Biochemist: The target is large ribosomal subunit protein uL18: MKYTRKDSIIKRHRRVRKKVFGTSERPRLSVFRSNMHIYAQVIDDTKQHTLVAASTLEAEVKSTIKSGANCDASIQIGKLIAQRSLEKGIEKVVFDRGGNLYHGRVKALAEAAREAGLDF

The starting nanobody, numbered sequentially along the chain, is: EVKLVESGGGLVQPGGSLRLSCAASGSISSFGAMGWYRQTPGKQRDLVADIFGGGFTPYGDSVKGRFTISRDNTKNTVYLQMNSLKPEDTAVYYCYGEDDDEKTYWGQGTQVTVSS

Computed backbone of the complex, before any changes:
């Protein structure tokens, strides 16, 4: 009988998050999302070092997509980050959604990366 | 109601510098992402720079090495330091922010003109 959506909205804005930590053996796949672009990085937190990166800003990606703001672009970035990681011998990562909810563009990127061979 | 207000635009000679500021007012929430886009008539908005919490700052290719984005965590303010300006940097510059609920806010824009 008492049914309201306001309570779920209020609860969402308190996000001070535990950090996901990546090691040399299982680096951190981190996703950053803005209005028009999506960025992925594979980071070794023990060395503070980005091992692999991919984003919708790259010329290679721009020539094959129309917009960085949709799930199709996110799928492309997911495939690309996975391909580049595997070429460097990185097969296993820990996923860091970066404070984003696991849906939409973040989910599309992650699922494409898994399908392309990353283990997480 | 959250409003973003840009300042610092104007006319500058080639090779010159400008510093843009964008202040959020009326906001209780912090922004997870802030940034700058620019647009010339007849073209799509292009990314100039994004800034995320934790300090990740991707730049558009045409501005790398010349522009620096930063934010003041205590003032809800984002800055764009623009050095070595070129005529092709002439555009309307828009500030944006994205809150924790993934709602995007845009400023009204400030004109930057690089011309002799």
């Amino acid at each position: 009988m008492k049914y309201t959506r306001k309570d779920s909205i209020i609860k969402r804005h308190r996000r001070v998050r535990k950090k996901v930590f990546g090691t040399s053996e299982r680096p951190r796949l981190s996703v950053f999302r803005s209005n028009m672009h999506i960025y992925a990085q594979v980071i070794d937190d023990t060395k503070q070092h980005t091992l692999v990166a991919a984003s919708t800003l790259e010329a290679e990606v721009k020539s094959t997509i129309k917009s960085g703001a949709n799930c199709d672009a996110s799928i492309q970035i997911g495939k690309l980050i996975a391909q580049r990681s595997l070429e460097k011998g990185i097969e296993k990562v820990v996923f860091d959604r970066g404070g984003n909810l696991y849906h939409g563009r973040v989910k599309a990127l992650a699922e494409a990366a898994r399908e392309a061979g990353l283990d997480f | 109601e959250v409003k973003l207000v840009e300042s610092g635009g104007g006319l500058v000679q080639p090779g010159g510098s400008l510093r843009l500021s964008c202040a959020a007012s009326g906001s209780i929430s912090s922004f997870g992402a802030m940034g700058w886009y620019r647009q010339t008539p007849g073209k799509q908005r292009d990314l100039v720079a994004d800034i995320f919490g934790g300090g990740f700052t991707p730049y558009g290719d045409s501005v790398k090495g010349r522009f620096t984005i930063s934010r003041d965590n205590t003032k809800n303010t984002v800055y764009l330091q623009m050095n070595s300006l070129k005529p092709e940097d002439t555009a309307v510059y828009y500030c944006y922010g994205e809150d924790d609920d993934e709602k995007t806010y845009w400023g009204q824009g400030t004109q930057v003109t690089v011309s002799s």

Every structure and binding outcome here is predicted by a model rather than measured.

Does E98W+D100M compromise recognition of the target?

Structural biologist: Yes, predicted recognition suffers badly. In the binder's CDR3, Glu98 forms a salt bridge with target Arg33, while Asp100 only grazes target His13. The variant has no reliable pose. Trading both acids for hydrophobic side chains may suit this basic surface poorly.

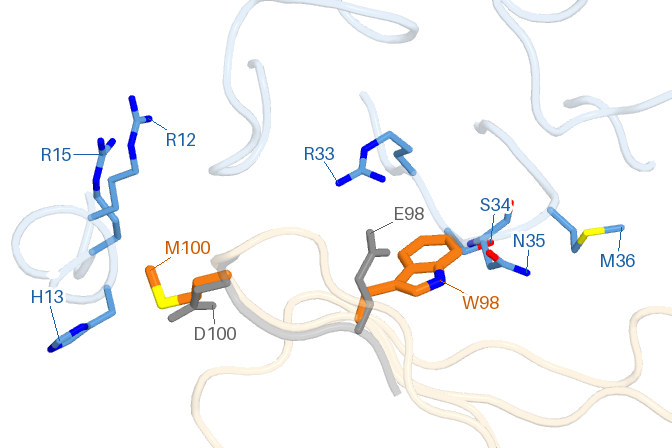
E98W+D100M laid onto the earlier pose near target His13 and Arg33, with old side chains gray, new ones orange and target residues blue. These views use one predicted model apiece and draw its polar contacts as dashes; the text goes by what most predictions agree on, which may be fewer bonds.

Biochemist: Does the binder bind better with G32N+E98Q?

Structural biologist: Yes, the model favors it, and it becomes the incumbent. In CDR1, Gly32 has no steady contact, whereas Asn32 brushes target Arg33 and Asn100. Gln98 gives up the salt bridge for light contacts around Arg33. Binder Ala33 and Tyr96 now pack against target Ser34 and Asn35, respectively, so a closer overall fit may outweigh the lost charge pair.

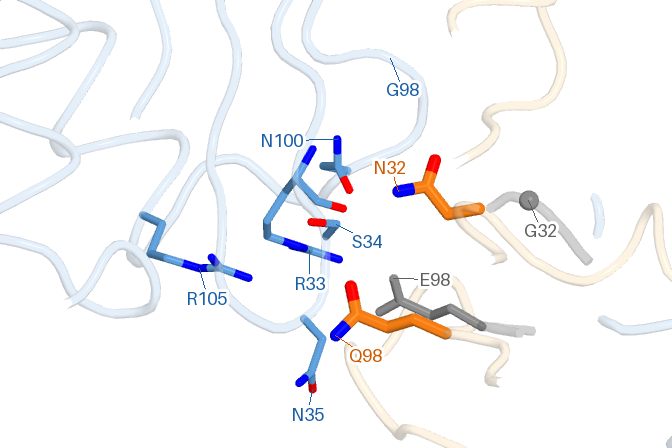
G32N+E98Q beside target Arg33, Ser34, Asn35 and Asn100.

Biochemist: Would F56T+T104Q strengthen the grip?

Structural biologist: No, the predicted grip is far weaker, with no dependable pose. The incumbent's CDR2 Phe56 rests against target strand residues Phe32, Tyr39 and Gln41, and its CDR3 Thr104 hydrogen-bonds to target Asn35. A small threonine probably cannot cover that aromatic patch, though the longer Gln104 may also contribute.

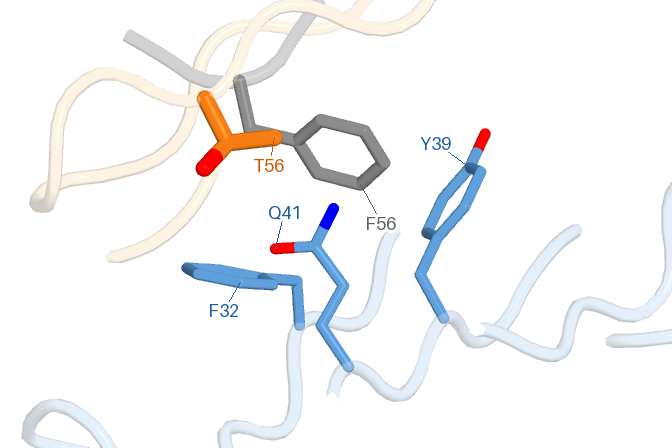
F56T beside target Phe32, Tyr39 and Gln41.

Biochemist: If the binder carried D50G+Y59N, would binding get stronger?

Structural biologist: No, it is predicted to weaken sharply, and the model cannot place the binder with confidence. Both positions are in CDR2. Asp50 hydrogen-bonds to target Ser34 and Tyr39, while Tyr59 merely skims target Leu57. Glycine has no side chain to make those bonds, so it is the likelier culprit.

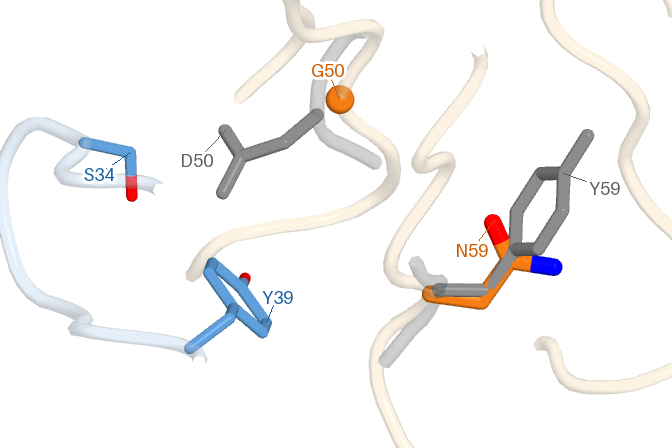
D50G+Y59N laid onto the earlier pose near target Ser34 and Tyr39.

Biochemist: Is F52L+E102D likely to gain or lose affinity?

Structural biologist: It is predicted to lose a great deal, and no convincing pose emerges. CDR2 Phe52 lies against target Phe32, Arg33, Ser34 and Tyr39, and CDR3 Glu102 forms a salt bridge with Arg33. Leucine lacks the flat ring and aspartate has less reach, so either could be responsible.

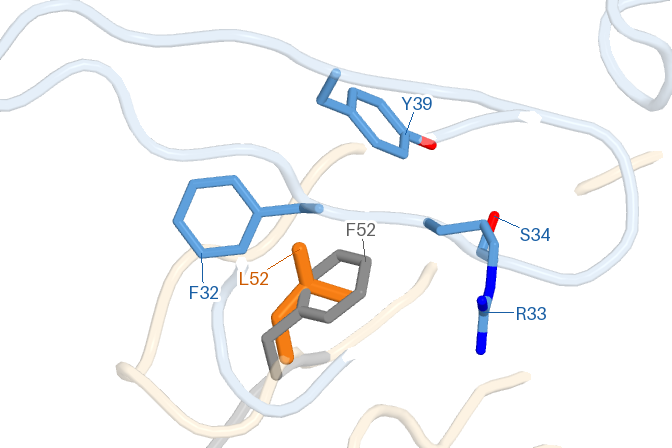
F52L laid onto the earlier pose by target Phe32, Arg33, Ser34 and Tyr39.

Biochemist: Does D50E+Y59E compromise recognition?

Structural biologist: No, predicted recognition is about the same, and the incumbent stays. Glu50 keeps the hydrogen bonds to target Ser34 and Tyr39 and also leans on Tyr39. Glu59 skims target Leu57 as tyrosine does, while binder Ala33 loses its packing with Ser34. Position 50 appears to accept either acid.

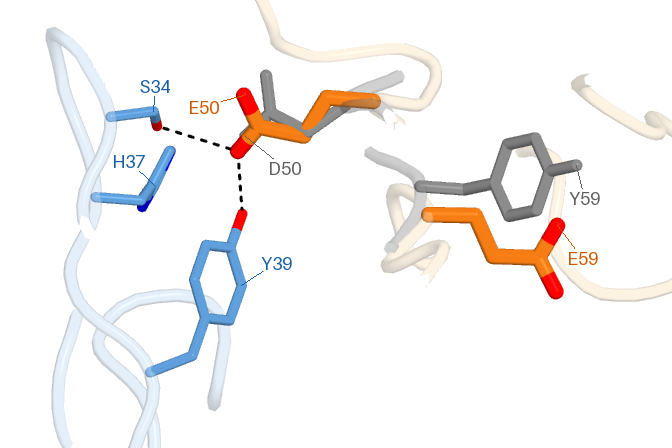
D50E+Y59E near target Ser34, His37 and Tyr39.

Biochemist: Does the binder bind better with D100E+E102P?

Structural biologist: Yes, better in the prediction, making this the incumbent. Binder Asp100 only grazes target Arg33 and Gly99. Glu100 packs against target Asn100 and Leu101 and uses its backbone to hydrogen-bond with Arg33 and the Leu101 backbone. Pro102 keeps the packing on Arg33 without the salt bridge. New hydrogen bonds also link binder Asn32 to the target Gly99 backbone, binder Gln98 to Arg33, and the binder Asp101 backbone to target His103. Proline may stiffen CDR3 in a useful shape, but the substitutions cannot be credited separately.

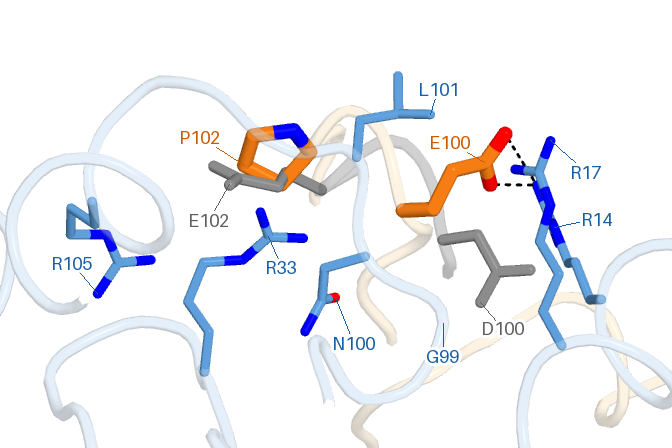
D100E+E102P beside target Arg33, Gly99, Asn100 and Leu101.

Biochemist: Would Q98E+P102E strengthen the grip?

Structural biologist: No, the modelled grip weakens greatly. Both restored glutamates form salt bridges with target Arg33, where Gln98 offers a hydrogen bond and Pro102 packing. However, binder Asn32 loses its bond to target Asn100, and framework Tyr37 loses its packing on target Asn35 and its bond to the Met36 backbone. The charge pairs seem to come at the expense of the surrounding fit.

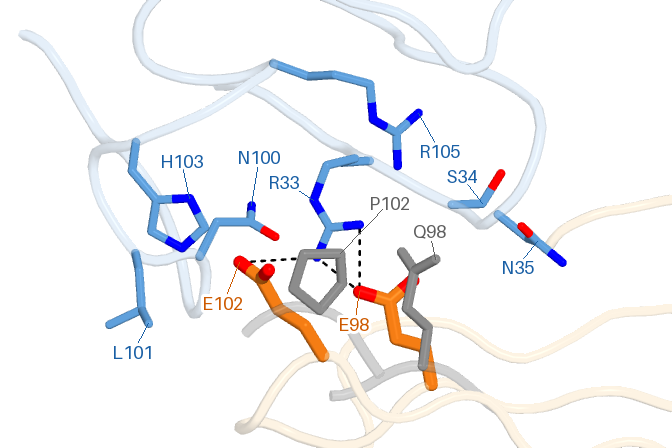
Q98E+P102E around target Arg33, Asn35 and Asn100.

Biochemist: If the binder carried S30R+T104V, would binding get stronger?

Structural biologist: No, it is expected to weaken. CDR1 position 30 makes no steady contact as serine or arginine. Val104 packs against target Asn35, which Thr104 now only brushes, but binder Tyr37 loses that same partner. Binder Asn32 loses its bond to target Asn100, and Gln98 switches to bonding the target backbone at Arg33 and Asn35. One closer contact may unsettle several others.

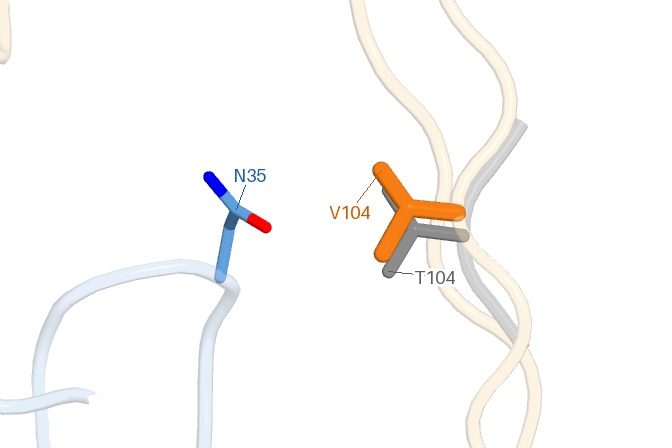
T104V beside target Asn35.

Biochemist: Is F56I+P58W likely to gain or lose affinity?

Structural biologist: A large loss is predicted, with no trustworthy pose. Binder Phe56 covers target Phe32 and Tyr39, and its CDR2 neighbor Pro58 also sits against Tyr39. Isoleucine keeps the hydrophobicity but not the ring, and tryptophan may be too bulky for the proline's place.

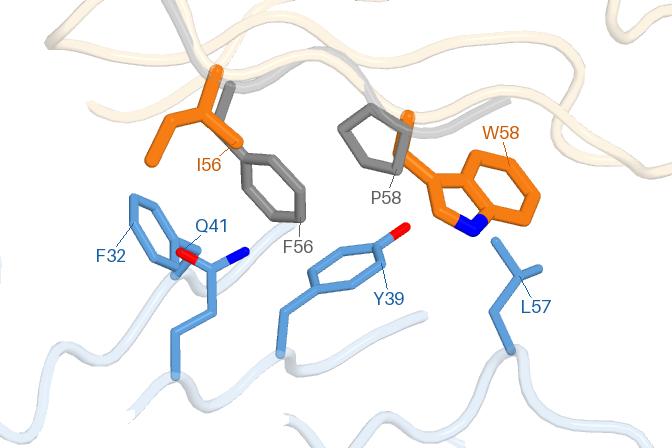
F56I+P58W laid onto the earlier pose by target Phe32, Tyr39, Gln41 and Leu57.

Biochemist: Does N32D+P102E compromise recognition?

Structural biologist: Yes, computed recognition declines. Asp32 trades hydrogen bonds with target Gly99 and Asn100 for a salt bridge with Arg33. Glu102 keeps proline's packing and adds salt bridges with target Arg33 and Arg105. Meanwhile binder Gln98 loses its bond to Arg33, and Tyr37 loses its hold on target Asn35 and Met36. Again, extra salt bridges apparently fail to repay lost hydrogen bonds and packing.

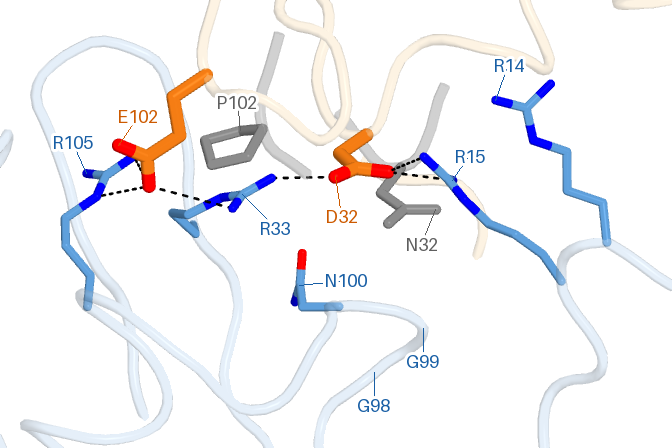
N32D+P102E near target Arg33, Gly99, Asn100 and Arg105.

Biochemist: Does the binder bind better with F31E+G53P?

Structural biologist: No, the model rates it worse. Neither CDR1 Phe31 nor CDR2 Gly53 contacts the target steadily. Glu31 just reaches target Arg15, and Pro53 adds no contact. Yet binder Asn32 loses both hydrogen bonds and Ala33 its packing on target Ser34, suggesting that the original residues help shape the loops.

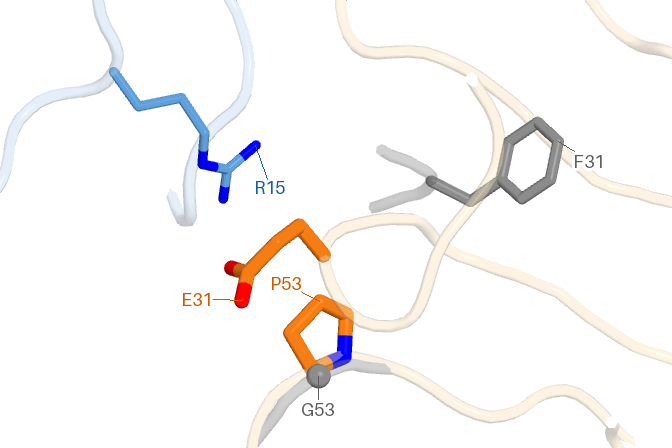
F31E+G53P near target Arg15, with the earlier binder laid onto the new pose.

Biochemist: Would Y96F+T104E strengthen the grip?

Structural biologist: No, the predicted grip is much weaker and the pose uncertain. In CDR3, Tyr96 packs against target Asn35 and Thr104 lightly touches it. Removing the tyrosine hydroxyl or adding a charge could disturb this polar corner, but the contacts do not say which.

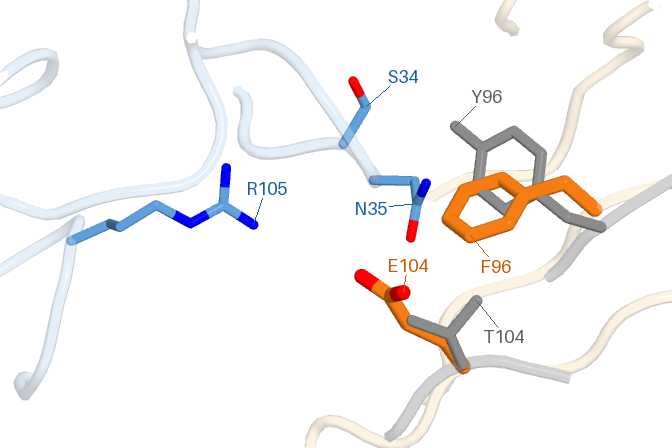
Y96F+T104E laid onto the earlier pose near target Ser34, Asn35 and Arg105.

Biochemist: If the binder carried S30R+T104H, would binding get stronger?

Structural biologist: Yes, it is predicted to strengthen, and this becomes the incumbent. Arg30 still has no steady contact, and His104 brushes target Asn35 as threonine does. Binder Gln98 gains packing on target Arg33, while Ala33 loses its packing on target Ser34 and Tyr37 its bond to the Met36 backbone. These contacts do little to explain the gain. Comparison with S30R+T104V favors histidine over valine at 104, but leaves the contribution of Arg30 unknown.

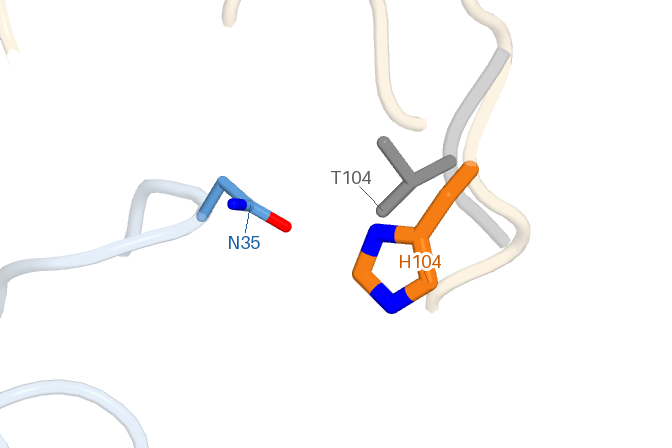
T104H beside target Asn35.

Biochemist: Is A33I+D99G likely to gain or lose affinity?

Structural biologist: It is expected to lose heavily, with no settled pose. The binder's CDR1 Ala33 only grazes target Arg33, to which CDR3 Asp99 hydrogen-bonds through its backbone. Isoleucine may crowd the site, and glycine, though it retains the backbone groups, may leave the loop too flexible.

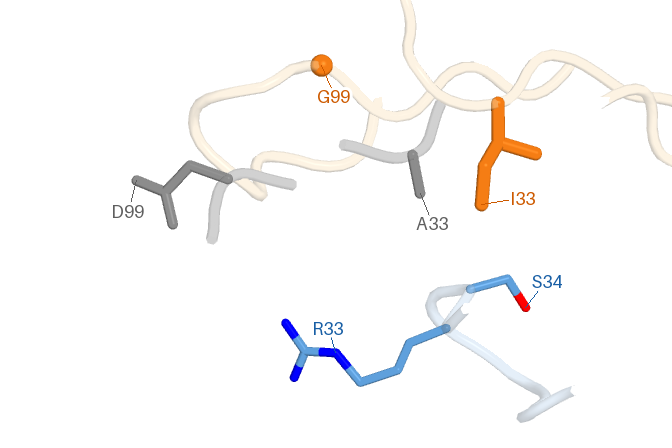
A33I+D99G near target Arg33 and Ser34.

Biochemist: Does F31L+D50K compromise recognition?

Structural biologist: Yes, severely in the model, which finds no credible pose. Binder Phe31 has no steady contact, whereas Asp50 packs against target Ser34 and hydrogen-bonds to it and Tyr39. Lysine reverses the charge and cannot accept hydrogen bonds from those hydroxyls. That probably matters most, although Leu31 could also alter CDR1.

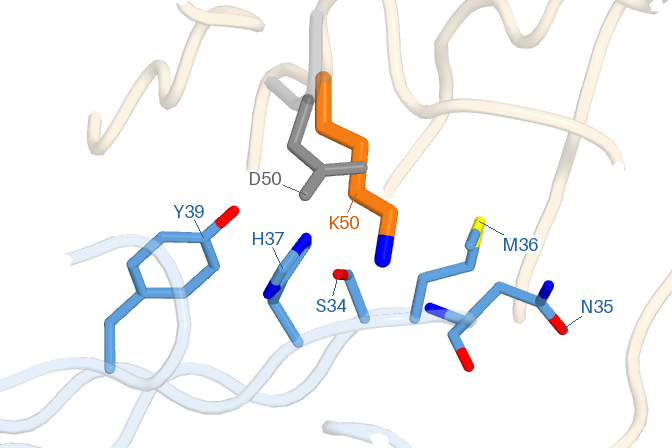
D50K laid onto the earlier pose near target Ser34, His37 and Tyr39.

Biochemist: Does the binder bind better with A33Y+E100V?

Structural biologist: No, predicted binding is far worse, and the pose shifts. Unlike the lightly touching alanine, Tyr33 packs against target Ser34 and bonds to the Asn35 backbone. But Val100 retains none of glutamate's contacts with target Asn100 and Leu101, binder Asn32 loses both hydrogen bonds, and Tyr37 leaves Asn35. The large ring may displace the binder, or branched valine may distort CDR3.

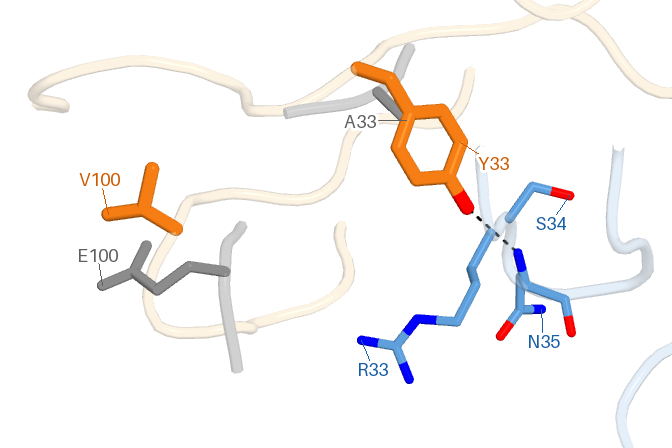
A33Y+E100V near target Arg33, Ser34 and Asn35, with the earlier binder laid onto the new pose.

Biochemist: Which design is best overall?

Structural biologist: The one carrying S30R+G32N+E98Q+D100E+E102P+T104H. It has a confidently modelled interface and is predicted to bind far better than the start.

Its sequence is: EVKLVESGGGLVQPGGSLRLSCAASGSISRFNAMGWYRQTPGKQRDLVADIFGGGFTPYGDSVKGRFTISRDNTKNTVYLQMNSLKPEDTAVYYCYGQDEDPKHYWGQGTQVTVSS

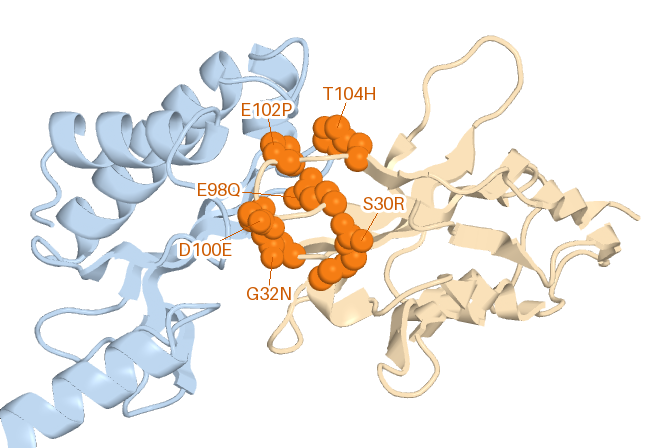
The whole final complex, with the target pale blue, the binder pale orange and side chains that differ from the start as orange spheres.

Biochemist: What does this target want from a binder?

Structural biologist: The predictions favor binder rings at Phe52 and Phe56 over target Phe32 and Tyr39, with compact Pro58 alongside and an acid at 50 bonding to target Ser34 and Tyr39. Binder Tyr37, Tyr96 and Trp106 surround target Asn35, while Leu47 covers target His37 and Leu57. At binder position 104, histidine is preferred to valine.

Around target Arg33, they favor neutral Gln98 and Pro102, with a backbone bond from Asp99. Binder Asn32, Glu100 and Asp101 hold the target loop from Gly99 to His103, largely through hydrogen bonds involving backbone atoms.

Because substitutions come in pairs, individual blame is uncertain. Still, the predictions argue against removing the CDR2 rings, putting glycine or lysine at 50, enlarging binder Ala33, or adding salt bridges to target Arg33 at the cost of the surrounding hydrogen bonds and packing.